The starting design is a nanobody that sits against helices of its target, a DUF47 family protein from Methanomicrobia. Its CDR loops meet a largely acidic patch, while its framework covers the target's hydrophobic C-terminal end.

Target sequence: MREEKKEKKVSEIFLKTVNSFYKESATIFKECDEILDNYKKGKDITDDLNAFKLRRPSIFALIDGIFHKEVDLEDKLDRAGIEEEKREKMREFKNRFAGLSDEIDLFVLAELGIGI

Starting nanobody: QVQLVESGGGLVQPGGSLRLSCAASGFSVRDLNMYWVRQAPGKGPEWLSHMKGGSGRTKYTDSVKGRFTISRDNAKNTLYLQMNSLKPDDTAVYYCVAIDRSYGPTFYWGQGTQVTVSS

Every structure and binding outcome here comes from computation rather than experiment. Residues are numbered sequentially along each chain, not by an antibody scheme.

The binder's Asn33, Tyr35, Lys52 and Arg101 form a polar network around target Asp64, His68, Ser101 and Asp105. Framework residues Val37, Pro45 and Trp109 surround target Ile114, and the binder's Trp47 lies against target Leu106, Leu109 and Ile116. This design is the first baseline, the best so far against which a new design is judged.

Q: What do K52N, S102T and Y103G do together? Lys52 in CDR2 hydrogen-bonds to target His68 and Ser101, while Ser102 and Tyr103 in CDR3 graze target Lys69 and Glu7, respectively.

A: Predicted binding is far weaker, and no reliable pose emerges. Asparagine may be too short to reach lysine's partners, though any of the replacements could be responsible.

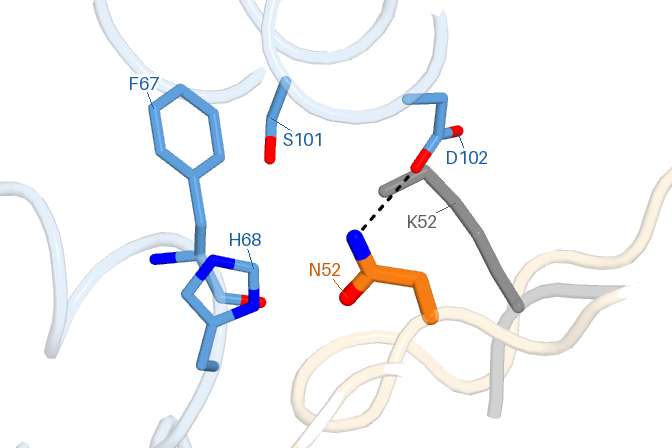
K52N beside target Phe67, His68, Ser101 and Asp102, with the old side chain gray, the new one orange and target residues blue. Here and below, any dashes link polar atoms that lie close in one sampled model; the text counts only contacts that most of the models share.

Q: What about Y35H, S102D and F107V? Tyr35 in CDR1 hydrogen-bonds to target Asp105 and rests against it and Leu109. In CDR3, Ser102 grazes target Lys69, and Phe107 covers target Leu109, Leu112 and Ile114.

A: The combination is predicted to destabilize the complex. His35 keeps the hydrogen bond but stops packing against target Asp105, and Val107 no longer reaches target Ile114. The new Asp102 forms salt bridges with target Arg2 and Lys69, but repulsion from nearby Asp72 may offset them.

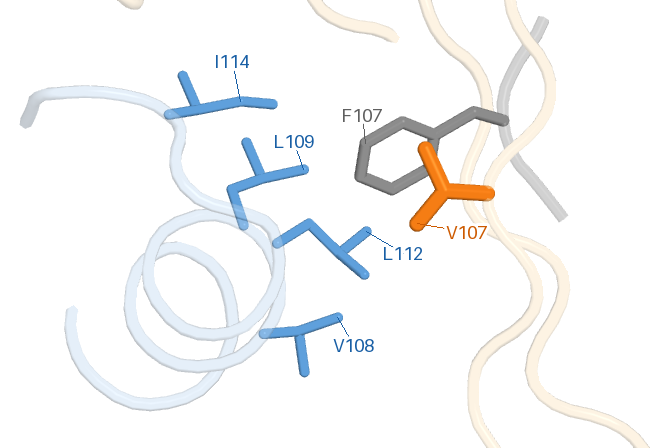
F107V beside target Val108, Leu109, Leu112 and Ile114.

Q: How does Y103F fare, removing the hydroxyl from a tyrosine that skims target Glu7?

A: Predicted binding is essentially unchanged, so the baseline stays. Phe103 meets target Val10 while the binder's Pro105 loses target Val108, possibly an even trade.

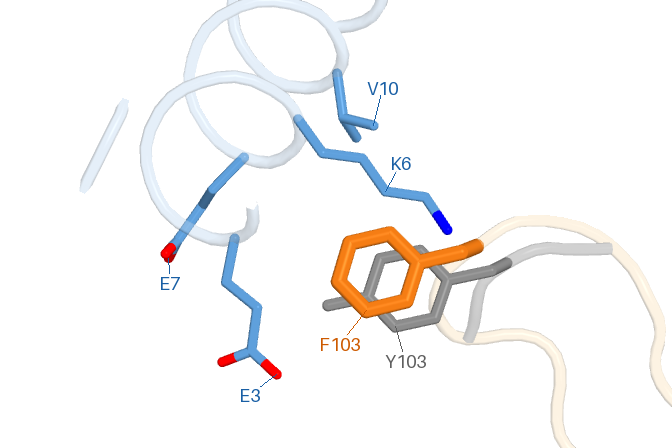
Y103F near target Glu3, Lys6, Glu7 and Val10.

Q: What follows from R57L and R101Y? Arg57 in CDR2 forms a salt bridge with target Asp102. Arg101 in CDR3 pairs with target Asp64 and Asp105 and lies along His68 and Lys69.

A: This is a much poorer predicted binder, with no dependable placement on the target. Removing two positive charges that face an acidic surface is the likely cause.

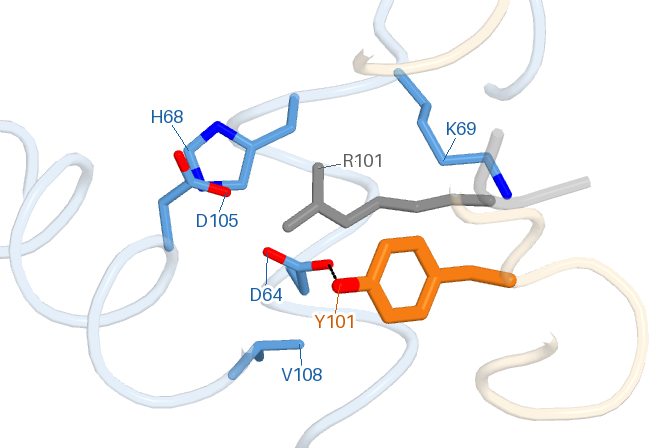
R101Y among target Asp64, His68, Lys69 and Asp105.

Q: What happens with R30S, L32S and P105Y? Arg30 and Leu32 in CDR1 have no lasting target contact, and Pro105 in CDR3 rests on target Val108.

A: Predicted binding is improved, and all three replacements enter the baseline. Tyr105 keeps the Val108 contact and also reaches target Asp64, packing against it and donating a hydrogen bond. That probably explains the gain, although the serines, which stay off the target, could act indirectly.

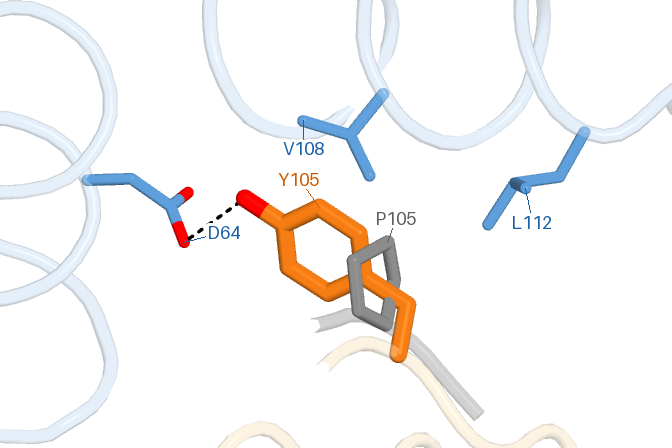
P105Y beside target Asp64, Val108 and Leu112.

Q: And R57L, R101L and S102N? The arginines supply salt bridges to target Asp102, Asp64 and Asp105, while Ser102 brushes target Lys69.

A: Predicted binding is sharply reduced, and the design finds no convincing pose. Leucine cannot pair with a carboxylate, so lost charge is again the likely explanation.

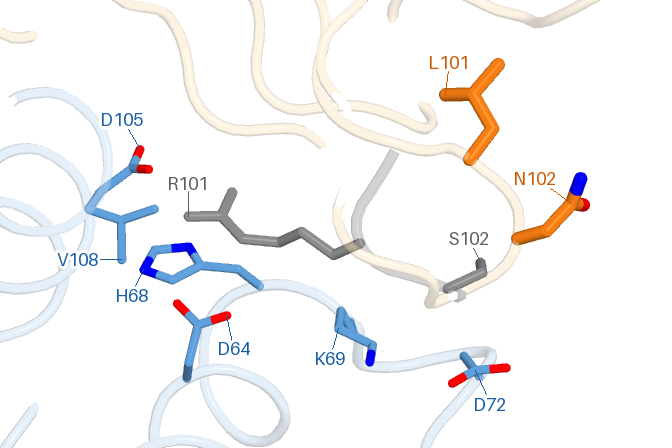
R101L and S102N laid onto the earlier design's pose, near target Asp64, His68, Lys69 and Asp105.

Q: How do N33H and R57D fare? Asn33 in CDR1 hydrogen-bonds to target His68 and Asp105, and Arg57 pairs with target Asp102.

A: They are predicted to destabilize the complex greatly. His33 leans on target His68 without either hydrogen bond, and Asp57 holds no steady contact, perhaps repelled by target Asp102. A new salt bridge from the binder's Lys52 to that aspartate apparently cannot compensate.

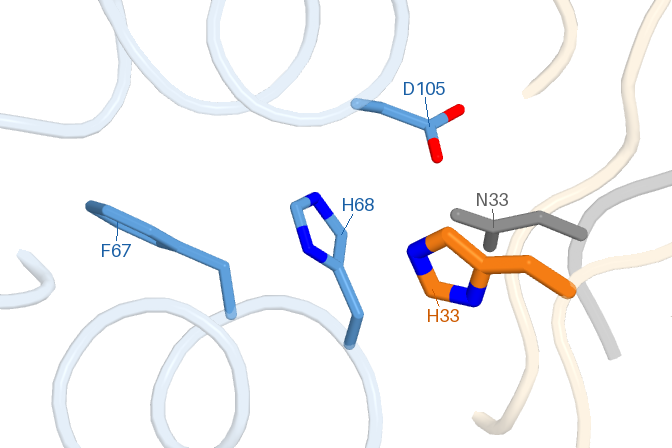
N33H beside target Phe67, His68 and Asp105.

Q: What does R101G do alone, removing the side chain that spans target Asp64, His68, Lys69 and Asp105?

A: Predicted binding is weaker. Gly101 only grazes target Lys69, and the binder's Asn33 and Tyr105 lose their hydrogen bonds to target His68 and Asp64, respectively. Arginine seems to organize its neighbors as well as supply charge.

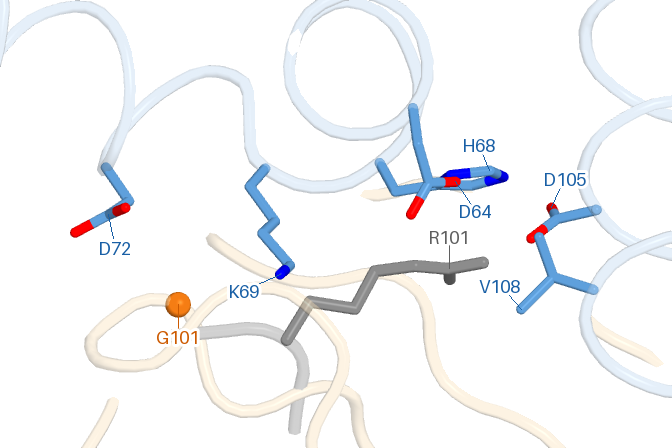
R101G among target Asp64, His68, Lys69 and Asp105.

Q: What about Y105L, where the tyrosine touches target Val108 and hydrogen-bonds to Asp64?

A: The design is a poorer predicted binder. Leu105 sits against target Val108 and Leu112 but gives up Asp64, suggesting that hydrophobic contact alone does not replace a ring with a hydrogen-bond donor.

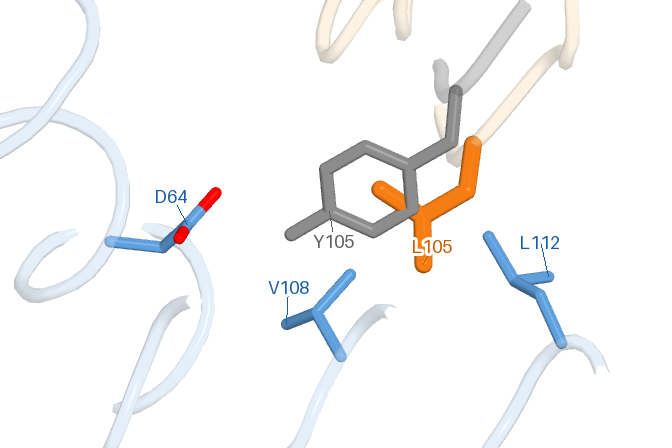
Y105L beside target Asp64, Val108 and Leu112.

Q: What comes of S28T and H50T? Ser28 in CDR1 has no steady target contact. His50 in CDR2 hydrogen-bonds to target Asp102 and presses against it and Leu106.

A: The pair is predicted to stabilize the complex and joins the baseline. Thr28 remains off the target, Thr50 scarcely reaches target Asp105, and the binder's Lys59 loses its salt bridge to target Glu103. The contacts do not explain this gain.

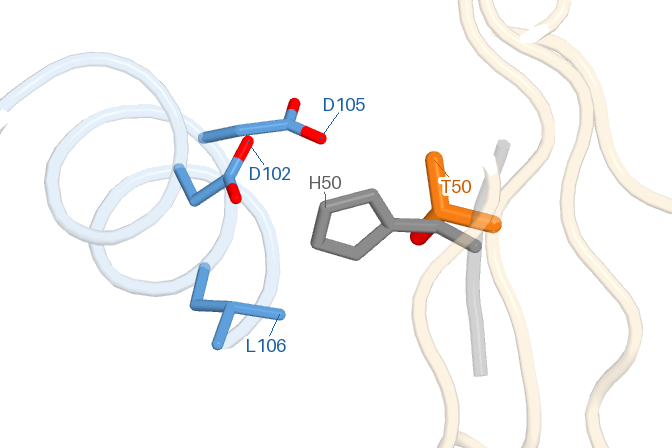
H50T near target Asp102, Asp105 and Leu106.

Q: How does F107A fare, given that the ring now lies against target Leu112 and Ile114?

A: Predicted binding is stronger, and the replacement is carried forward. Ala107 only brushes target Leu112, so no new contact accounts for the result. The ring may have crowded this spot, in which case the earlier design containing F107V may have suffered from its other replacements.

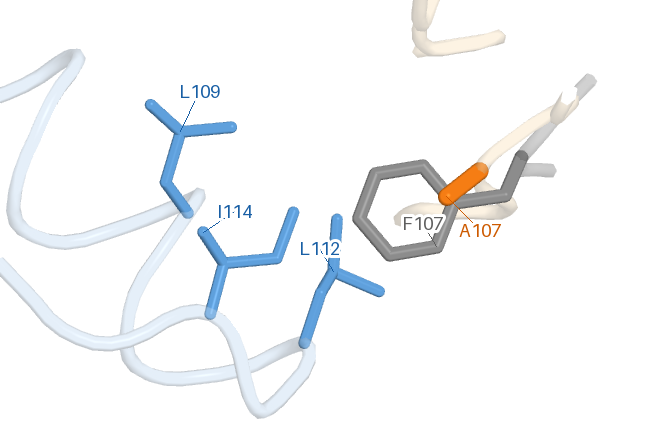
F107A beside target Leu109, Leu112 and Ile114.

Q: What does Y105W do in place of the tyrosine contacting target Asp64 and Val108?

A: Predicted binding is about the same, and the baseline keeps tyrosine. Trp105 hydrogen-bonds to target Asp64 and spreads over target Lys53, Phe60, Val108, Glu111 and Leu112. The bond, which proline and leucine lack, appears to matter more than the area covered.

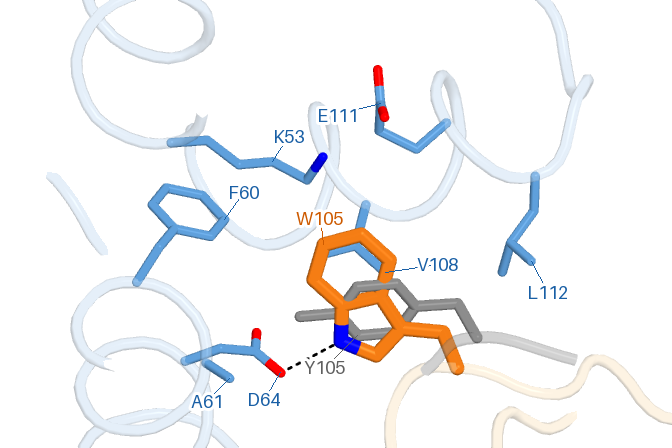
Y105W among target Lys53, Phe60, Asp64, Val108, Glu111 and Leu112.

Q: What happens with K52L and A107W? Lys52 hydrogen-bonds to target His68, Ser101 and the Phe67 backbone, and Ala107 lightly touches target Leu112.

A: Predicted binding falls steeply, leaving no trustworthy pose. Leucine cannot donate lysine's hydrogen bonds, and tryptophan may be too bulky, but their effects cannot be separated.

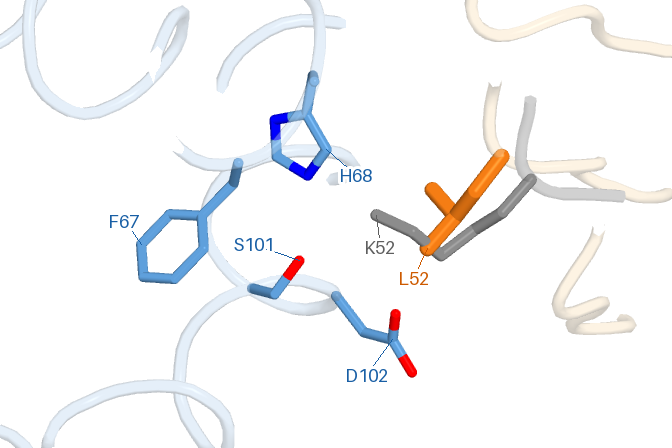
K52L beside target Phe67, His68, Ser101 and Asp102.

Q: And R101K? The arginine pairs with target Asp64 and Asp105 and lies along His68 and Lys69.

A: Predicted binding is far weaker. Lys101 retains both salt bridges but leaves target His68 and Lys69, and the binder's Asn33 loses its bond to His68. Arginine's flat guanidinium group thus seems to offer more than charge. Why lysine incurs a larger setback than glycine did is unclear from the contacts.

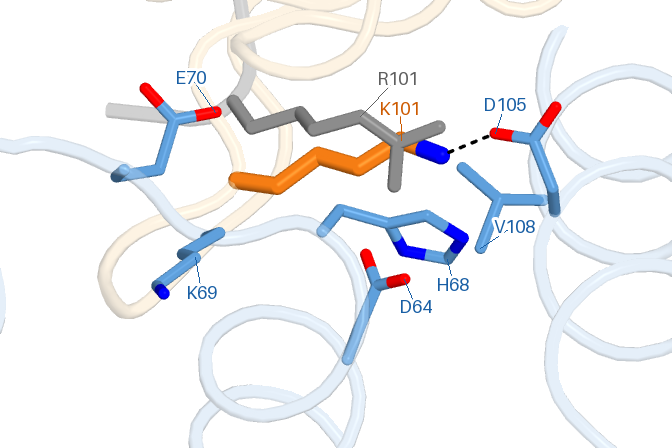
R101K among target Asp64, His68, Lys69 and Asp105.

Q: What do N33R, T50I and S102D do? Asn33 hydrogen-bonds to target His68 and Asp105, while Thr50 and Ser102 skim target Asp105 and Lys69, respectively.

A: Predicted binding is reduced. Arg33 forms salt bridges with target Glu70 and Asp105, the binder's Asp102 pairs with target Lys69 and Lys76, and Ile50 adds little. However, Lys52 loses its bonds to target His68 and Ser101, and Arg57 parts from target Asp102. The new pairs seem to cost a more useful network.

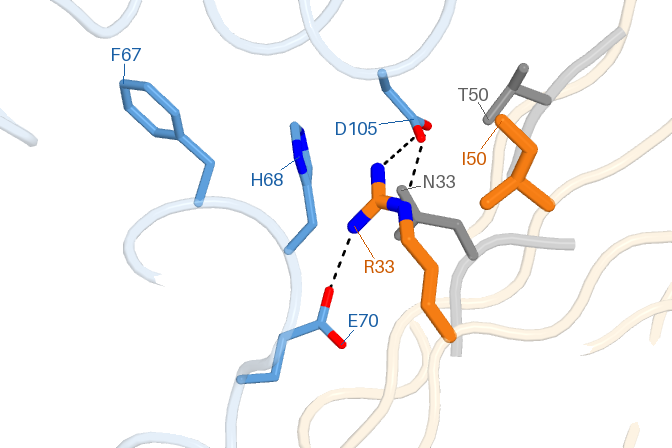
N33R and T50I near target Phe67, His68, Glu70 and Asp105.

Q: How do I99V and R101L fare? Ile99 in CDR3 touches target Leu109 and Leu112, and Arg101 bridges target Asp64 and Asp105.

A: This is a far poorer predicted binder. Val99 keeps only target Leu112. Leu101 nestles against target Phe60, Ala61, Asp64 and Val108, but the salt bridges vanish, as does Tyr105's bond to Asp64. Covering that carboxylate without a polar partner is probably costly.

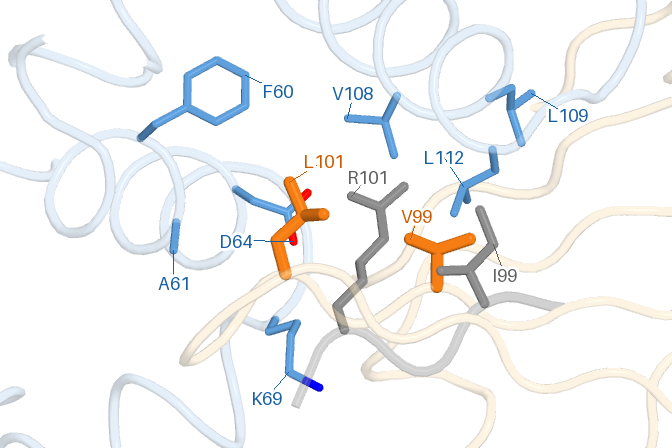
R101L and I99V among target Phe60, Ala61, Asp64, Val108, Leu109 and Leu112.

The best design overall carries S28T, R30S, L32S, H50T, P105Y and F107A. Its predicted binding is far stronger than the starting design's, and its interface is modelled with confidence.

Final nanobody: QVQLVESGGGLVQPGGSLRLSCAASGFTVSDSNMYWVRQAPGKGPEWLSTMKGGSGRTKYTDSVKGRFTISRDNAKNTLYLQMNSLKPDDTAVYYCVAIDRSYGYTAYWGQGTQVTVSS

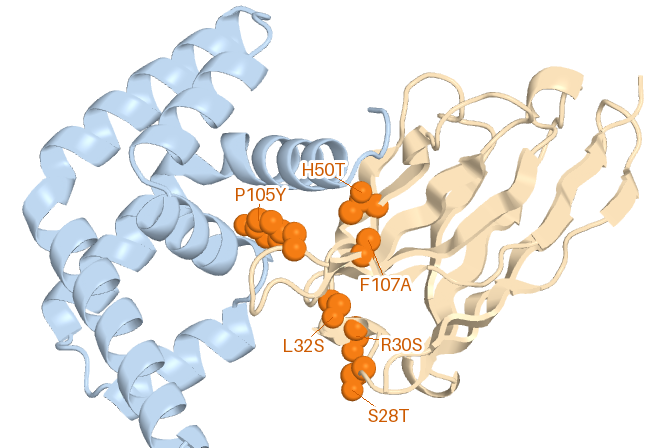
The final complex, with the target pale blue, the binder pale orange and side chains that differ from the start as orange spheres.

Against this target, the predictions favor a positive, hydrogen-bonding center. Arg101 pairs with target Asp64 and Asp105, and Arg57 with target Asp102. Lys52 bonds to target Phe67, His68 and Ser101, while Asn33 and Tyr35 share target Asp105. The evidence is firmest for Arg101, since the others were replaced only in combinations.

Binder position 105 does best with an aromatic donor for target Asp64, either tyrosine or tryptophan. A small side chain suits position 107 and probably position 50. The binder's Val37, Trp47, Ile99 and Trp109 cover the hydrophobic surface running from target Leu106 to Ile116, although the framework contacts were never varied.

The predictions argue against replacing Arg101, even with lysine, against swapping the central positive residues for hydrophobic or acidic ones, and against adding salt bridges at the expense of the existing polar network.